Researcher: This site on a bacterial ThiamineS protein mixes exposed backbone, hydrophobic side chains and an arginine, so a binder has to cover greasy surface while satisfying the polar groups it buries. Ours is an antibody Fv.

The target is: MDVLIPTPLHSYTGSPRVQAHGETLSGLLDDLDRQFPGIRFRIVDEQNRMRPNMRCFVNNAAVFDLGLPLKESDEVVIVQALSGG

The starting design is: VH: EVKLVESGGGLVQPGGSLKLSCATSGFTFSNFHMYWVRQNSEKRLEWVAFIDFEGVQKFYADIVKGRFTISRDNAKNTLYLQMSRLKSEDTAMYYCTRGHERKDPDIPLSLVFADWGQGTLVTVSA VL: DIQMTQTTSSLSASLGDRVTISCRASQDIKDDLNWYQQKPDGTVKLLIFYNDELNSGVPSRFSGSGSGTDYSLTISNLEQEDIATYFCQQDYMLNLTFGGGTKLEIL

This is the structural model for those sequences.
Amino acid sequence: MDVLIPTPLHSYTGSPRVQAHGETLSGLLDDLDRQFPGIRFRIVDEQNRMRPNMRCFVNNAAVFDLGLPLKESDEVVIVQALSGG
Amino acid sequence: EVKLVESGGGLVQPGGSLKLSCATSGFTFSNFHMYWVRQNSEKRLEWVAFIDFEGVQKFYADIVKGRFTISRDNAKNTLYLQMSRLKSEDTAMYYCTRGHERKDPDIPLSLVFADWGQGTLVTVSA
Amino acid sequence: DIQMTQTTSSLSASLGDRVTISCRASQDIKDDLNWYQQKPDGTVKLLIFYNDELNSGVPSRFSGSGSGTDYSLTISNLEQEDIATYFCQQDYMLNLTFGGGTKLEIL
């Protein structure tokens, strides 16, 4: 499925758009980390909670639960704020 | 003092084009996501576009997709909206808005219009 | 898209009153609800974000509440400068959408 990567994480991916797979949002983030080591920790903390400066949308709807089931037809968008906004 | 000053509005025929500008000062422009919001003659507010702080990630309201392009020049502290194939329903006051300055790291990121300019009027009329 | 409905388009109250402005979402928006004030001169300010977080510089007589689909802005001890139109806006789903506004007049 398509994953849109926020600009500060392009140092990991080299691209604003990547392909990744997972049965849940957590599994998708595991797949991203397998491809781009270290990227999962930038998005979620050690307790598997979305970092507050991150907003994830699946098919345009906000998601905070990493257990959300995903389909290959889904579109995932990750937005990141800097400390100022 | 945060300042947002829109310009470039005017009267245009259907199918025409305009480019709006928003000159900013009083904050570090490159640290903030920016938006365009419009208000029509019925006073309804509509989000138009989002651009991230580096100008790479962009989102558009469905009603303007493919016709409008948001951009920014961080060296000039300026936000832009290129409008093409304008329709009568695009007639509105167009506001430049800045995202929220986050002070509490524990509150989830909100997509809000924290600071607003005074707007620039676009009239699309035959 | 998520439709935001403010069923009261206009309301009147007296100085010192407590007023409540309602906003309903067409689906659960999980506290992703924000409130704005537009003065008669067109000036717009963010009042409340994330349902109940007061924006910096906003008087404490403004408060937000609600959950799920039903949200409210409360203004206690109404003052003359509170003459304005109040809009809710959701950021749960793209497109970001606003309610139709509630115009507050002071008798």

Modeller: All structures and effects on binding here come from computation rather than experiment. Numbering is sequential along each chain; binder residues are marked heavy or light, and all others are the target's. Each round is compared with the incumbent, the best design so far.

Researcher: The first round makes heavy L109→I in CDR-H3 and light D91→L in CDR-L3. What happens?

Modeller: The pair scores far below the start. Heavy L109 nestles against N53, V79 and A81, while light D91 forms a salt bridge with R55. Leucine cannot supply that charge, a plausible cause, but the variant has no reliable modelled pose to inspect.

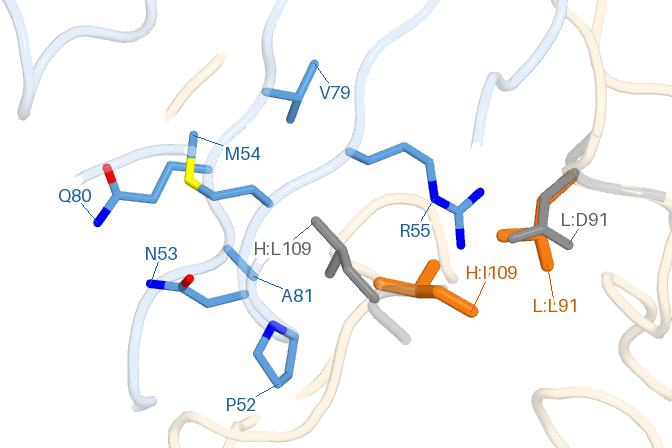
Heavy L109→I and light D91→L near R55, V79 and A81, with old side chains gray, new ones orange and target residues blue. Here and below, any dashes link polar atoms that lie close in one sampled model; the text follows the consensus of the predictions, so the two can differ.

Researcher: What about heavy D52→E and F53→R in CDR-H2, with heavy P105→R in CDR-H3?

Modeller: They are predicted to weaken binding greatly. In the incumbent, heavy D52 hydrogen-bonds to T7, heavy F53 lies against P8 and L82, and heavy P105 grazes P52. The new contacts are uncertain, though arginine seems a poor substitute for a ring between hydrophobic residues.

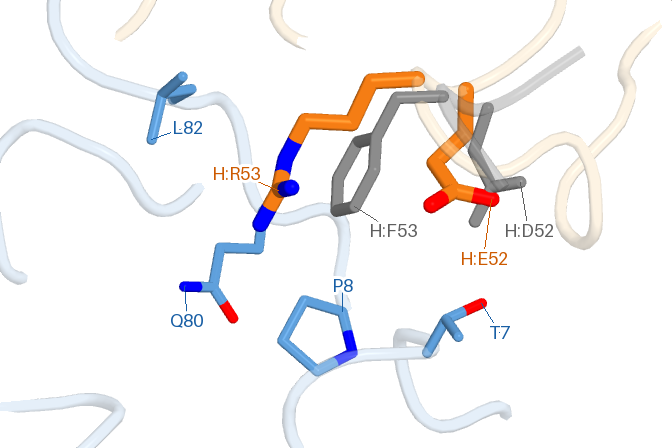
Heavy F53→R and D52→E with target T7, P8 and L82.

Researcher: And light K30→D in CDR-L1 with light M93→Q in CDR-L3?

Modeller: That variant underperforms badly in silico. Light K30 has no lasting contact, whereas light M93 rests on N60 and A61. The variant cannot be placed with confidence, and the contacts do not reveal which change is responsible.

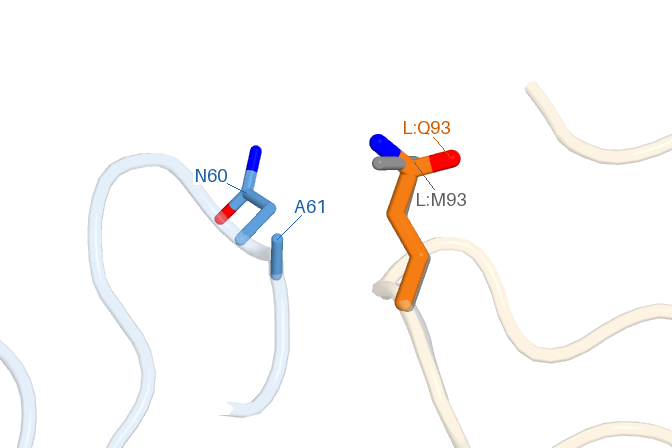
Light M93→Q beside N60 and A61.

Researcher: How do heavy S30→K in CDR-H1 and heavy P108→S in CDR-H3 fare?

Modeller: They are predicted to be strongly deleterious, leaving the pose unresolved. Heavy S30 only brushes L82, as heavy P108 does P52 and F64, so contacts explain little. Perhaps proline's rigidity holds the loop in shape.

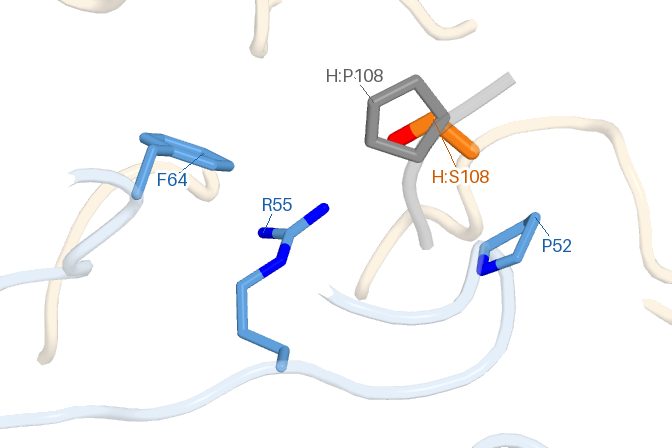
Heavy P108→S with P52, R55 and F64.

Researcher: Next come heavy F50→Y in CDR-H2 and light L94→P in CDR-L3.

Modeller: This is expected to be a much weaker binder, with no dependable pose. Heavy F50 just reaches V79, but light L94 packs against F57 and N60 and shares a backbone hydrogen bond with N60. Proline lacks an amide hydrogen and restricts the backbone, which could upset that pairing.

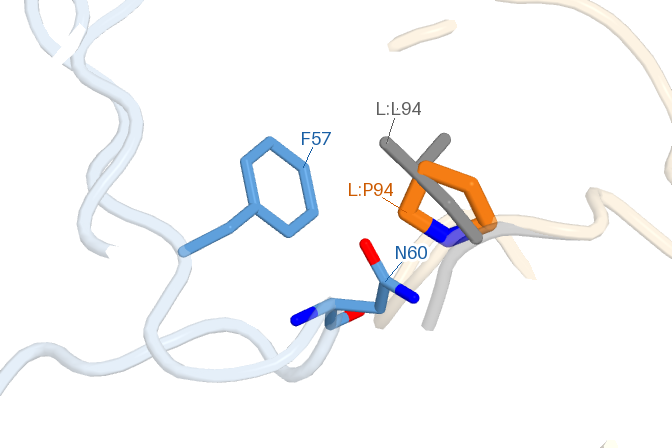
Light L94→P near F57 and N60, with the variant laid onto the earlier design's pose.

Researcher: What follows from heavy D52→Y with heavy D106→I in CDR-H3?

Modeller: They score far below the incumbent, which is still the start. Heavy D106 hardly meets P52, so suspicion falls on replacing heavy D52, T7's small polar partner, with a bulky ring. Without a trustworthy pose, that remains conjecture.

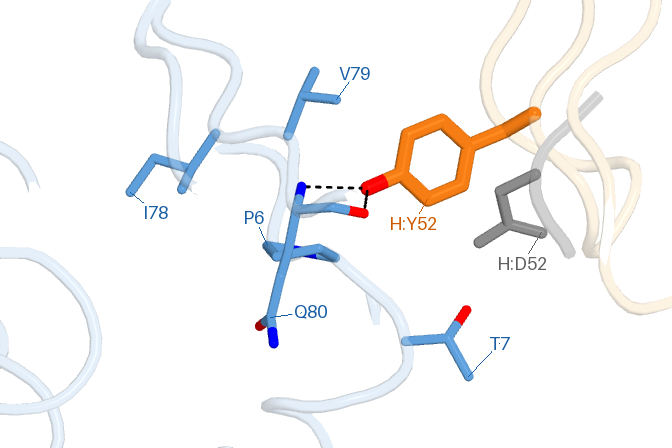
Heavy D52→Y among P6, T7, I78 and Q80.

Researcher: Suppose the changes are heavy N31→H in CDR-H1, heavy E54→M in CDR-H2 and light Y92→F in CDR-L3.

Modeller: Together they outperform the start in silico and become the incumbent. Heavy H31 settles against L82, which the asparagine only skimmed. Heavy M54 covers P8 as well as T7. Light F92 keeps the packing and backbone bond with A62 and adds A61 and F64. Broader nonpolar contact may be the reason, but no single change can take the credit.

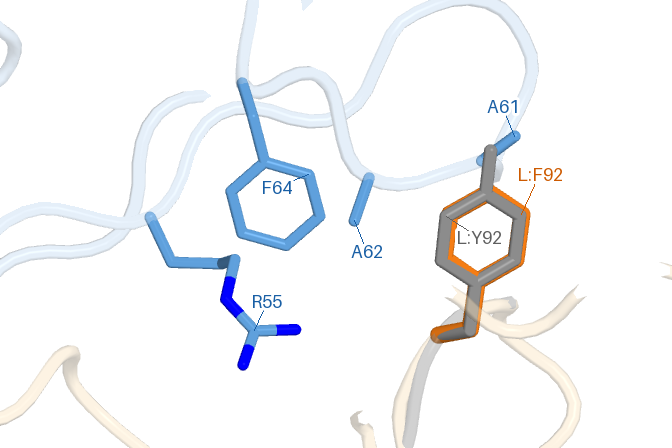
Light Y92→F with A61, A62 and F64.

Researcher: On that design, what do heavy R102→L and D106→K do in CDR-H3?

Modeller: They are predicted to be neutral, so the incumbent stays. Heavy L102 still touches N53 but lacks the arginine's hydrogen bond to the P52 backbone, and heavy K106 makes no steady contact. Heavy P105 gains packing against P52, possibly compensating.

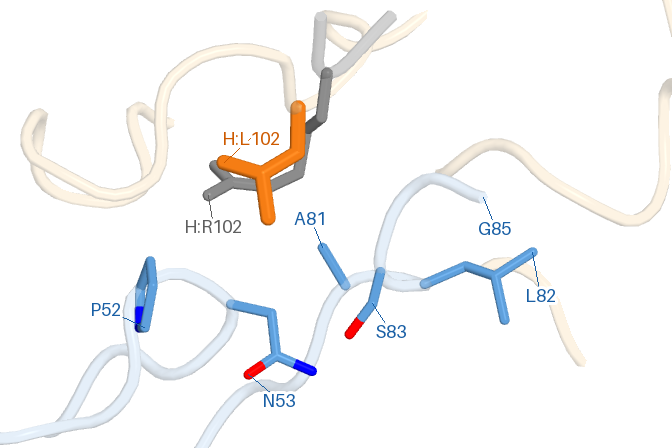
Heavy R102→L near P52 and N53.

Researcher: Take heavy H31→Y with light F92→K and M93→Q.

Modeller: That combination is predicted to weaken binding sharply. Heavy Y31 retains the L82 contact. Light K92 keeps the backbone bond to A62 but loses the ring's packing on A61, A62 and F64, while light Q93 loosens contact with N60 and A61. Hydrogen bonding alone may not suffice on this patch.

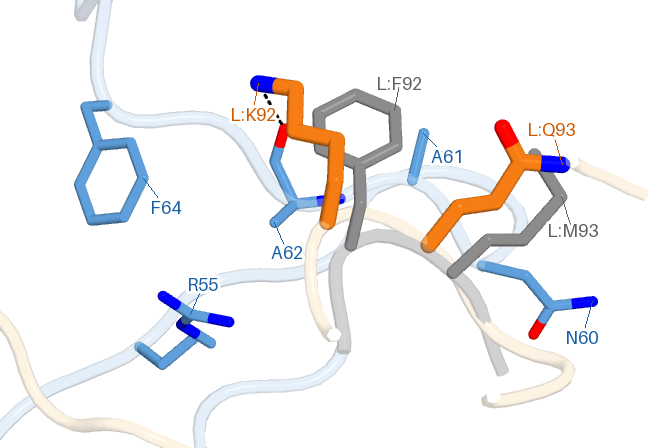
Light F92→K and M93→Q with target N60, A61, A62 and F64.

Researcher: And heavy H31→F with heavy I107→M in CDR-H3?

Modeller: The variant scores below the incumbent. Heavy F31 meets L82 as histidine does, and heavy M107 stays at the fringe of P52, so the contacts leave the decline unexplained.

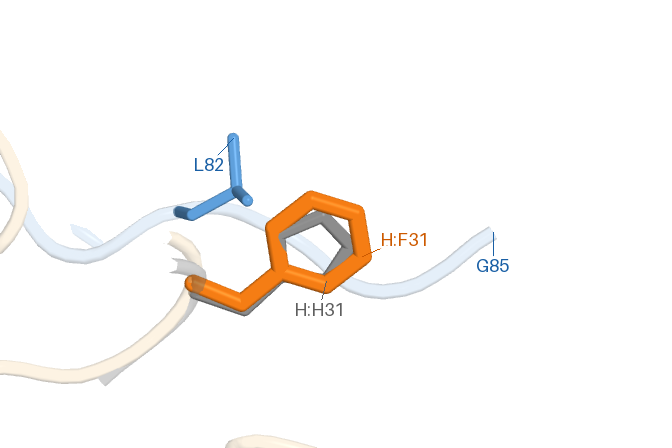
Heavy H31→F beside L82 and G85.

Researcher: What of heavy H33→N in CDR-H1 and heavy V56→G in CDR-H2?

Modeller: They are predicted to be beneficial, and both carry forward. Heavy N33 preserves the hydrogen bond to the Q80 backbone while giving up contact with A81. Heavy G56 trades valine's packing on T7 for a hydrogen bond through its own backbone. Heavy D52 gains a bond to the T7 backbone, although heavy L109 loses its bond to P52. Smaller residues may let CDR-H2 sit closer.

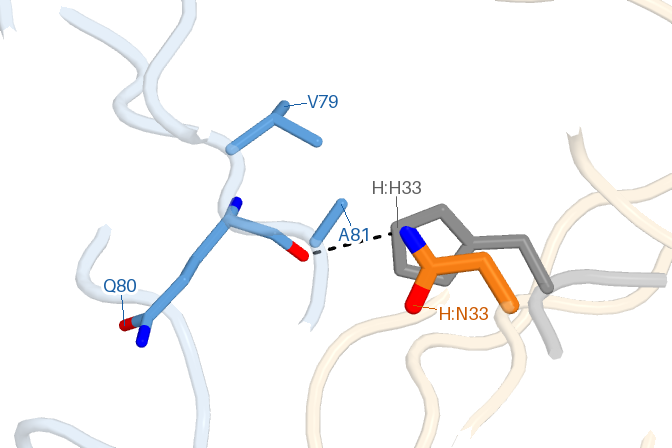
Heavy H33→N with V79, Q80 and A81.

Researcher: Now consider heavy D52→I, heavy S110→F in CDR-H3 and light F92→R.

Modeller: In silico they underperform by a wide margin, and no convincing pose emerges. Isoleucine cannot reproduce the side-chain hydrogen bonding of heavy D52 to T7, and arginine may suit A61 and A62 less well than phenylalanine. Heavy S110 merely grazes R55, but a ring there might crowd it.

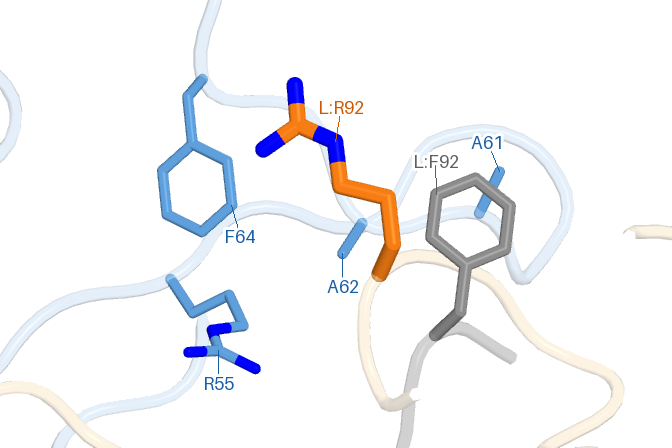
Light F92→R near R55, A61, A62 and F64.

Researcher: How about heavy F50→V and G56→H?

Modeller: The result is expected to be a far weaker binder. Heavy V50 loses a faint contact with V79. Heavy H56 leans on T7 without glycine's backbone bond, and heavy D52 loses its bond to the T7 backbone. New CDR-H1 contacts with S83 and G84 apparently do not compensate. Valine also lacks these bonds, suggesting that a side chain at heavy 56 obstructs them.

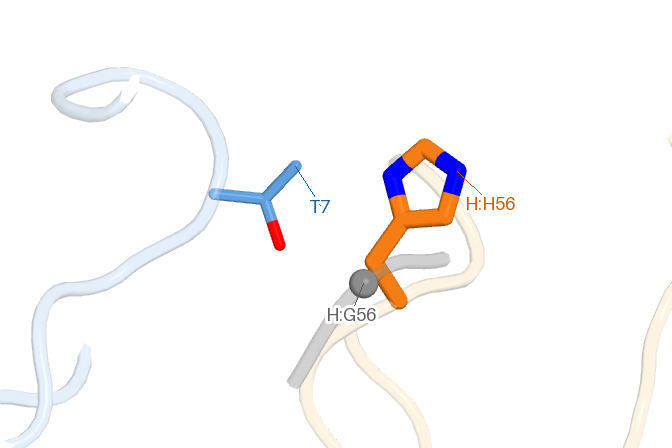
Heavy G56→H next to T7.

Researcher: What happens with heavy M54→E, heavy S110→Q and light M93→Q?

Modeller: They score level with the incumbent and are not kept. Heavy E54 covers T7 and P8 as methionine does, and heavy Q110 remains marginal to R55. Light Q93 slackens contact with N60 and A61, while heavy L109 regains its P52 bond. Neither methionine seems essential here, so light M93→Q may not explain the earlier losses by itself.

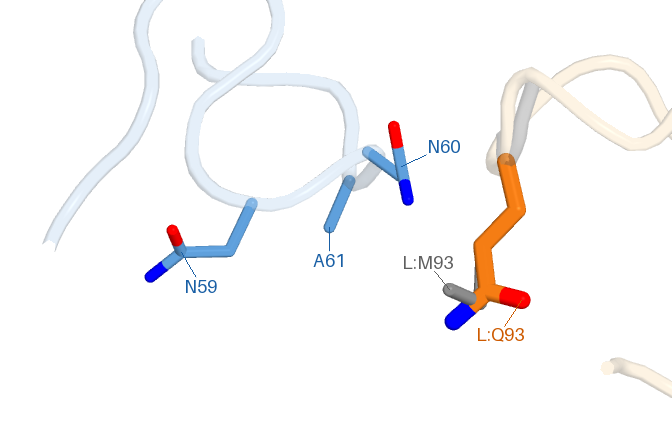
Light M93→Q with N59, N60 and A61.

Researcher: And heavy N33→L together with heavy L109→W?

Modeller: These are predicted to be highly deleterious. Heavy L33 touches A81 but forfeits the bond to Q80 that both histidine and asparagine make. Heavy W109 keeps R55 and A81 and reaches V79, but leaves N53 and M54 of the target. Contacts also drop away at heavy D52 and light L94, so the large ring may be displacing neighbouring loops.

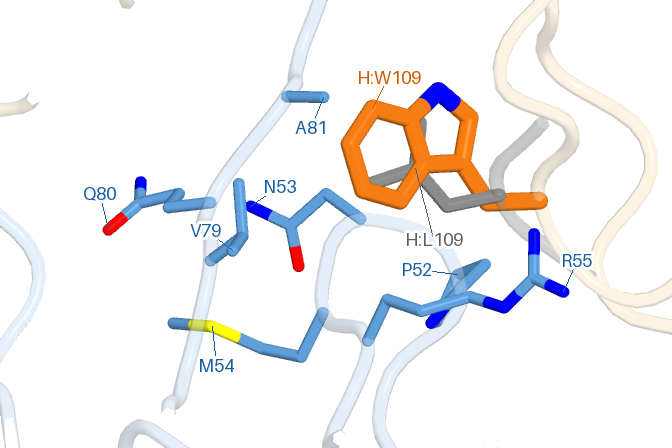
Heavy L109→W among target N53, M54, R55, V79 and A81.

Researcher: What about heavy I107→V with light D32→L in CDR-L1?

Modeller: The pair is predicted to strengthen binding and becomes the incumbent. Light L32 exchanges a salt bridge with R55 for packing against R55 and F64. Heavy V107 gives up a slight touch on P52, and heavy L109 recovers its backbone bond there. Since light D91 still pairs with the arginine's charge, nonpolar cover may be worth more than another carboxylate, though neither change is tested alone.

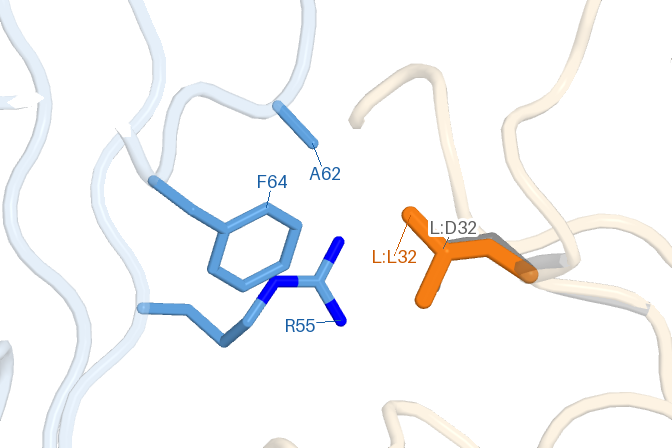
Light D32→L with R55, A62 and F64.

Researcher: Which design is best overall?

Modeller: This last one, which scores far above the start and has a confidently predicted interface. It carries heavy N31→H, H33→N, E54→M, V56→G and I107→V, plus light D32→L and Y92→F.

Its sequence is: VH: EVKLVESGGGLVQPGGSLKLSCATSGFTFSHFNMYWVRQNSEKRLEWVAFIDFMGGQKFYADIVKGRFTISRDNAKNTLYLQMSRLKSEDTAMYYCTRGHERKDPDVPLSLVFADWGQGTLVTVSA VL: DIQMTQTTSSLSASLGDRVTISCRASQDIKDLLNWYQQKPDGTVKLLIFYNDELNSGVPSRFSGSGSGTDYSLTISNLEQEDIATYFCQQDFMLNLTFGGGTKLEIL

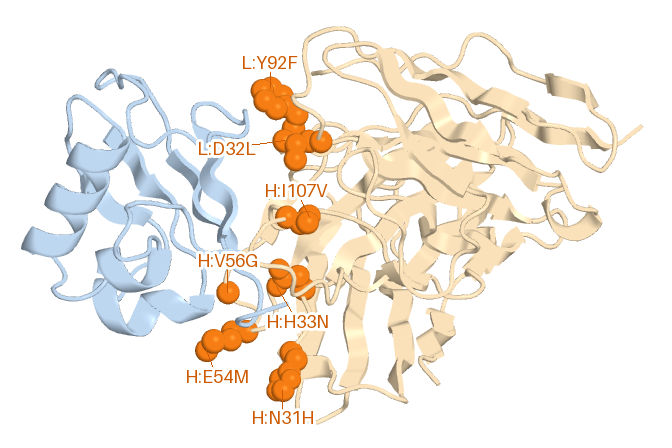
The whole final complex, with the target pale blue, the binder pale orange and side chains that differ from the start as orange spheres.

Researcher: So what does this target want from a binder?

Modeller: The changes come in groups, so individual preferences are inferred. Around T7 and Q80, the predictions favor compact hydrogen-bonding partners: aspartate at heavy 52, glycine at heavy 56 and a polar residue such as asparagine at heavy 33, with the ring of heavy F53 covering P8 and L82. Around R55, they favor an acid at light 91 flanked by leucines at light 32 and heavy 109. Along N60 to A62, they favor phenylalanine at light 92 and leucine at light 94, each combining nonpolar packing with a backbone hydrogen bond.

They disfavor designs that replace heavy D52 or light D91, put positive charge in place of the rings at heavy 53 or light 92, add bulk at heavy 56 or 109, remove the proline at heavy 108, or introduce one at light 94.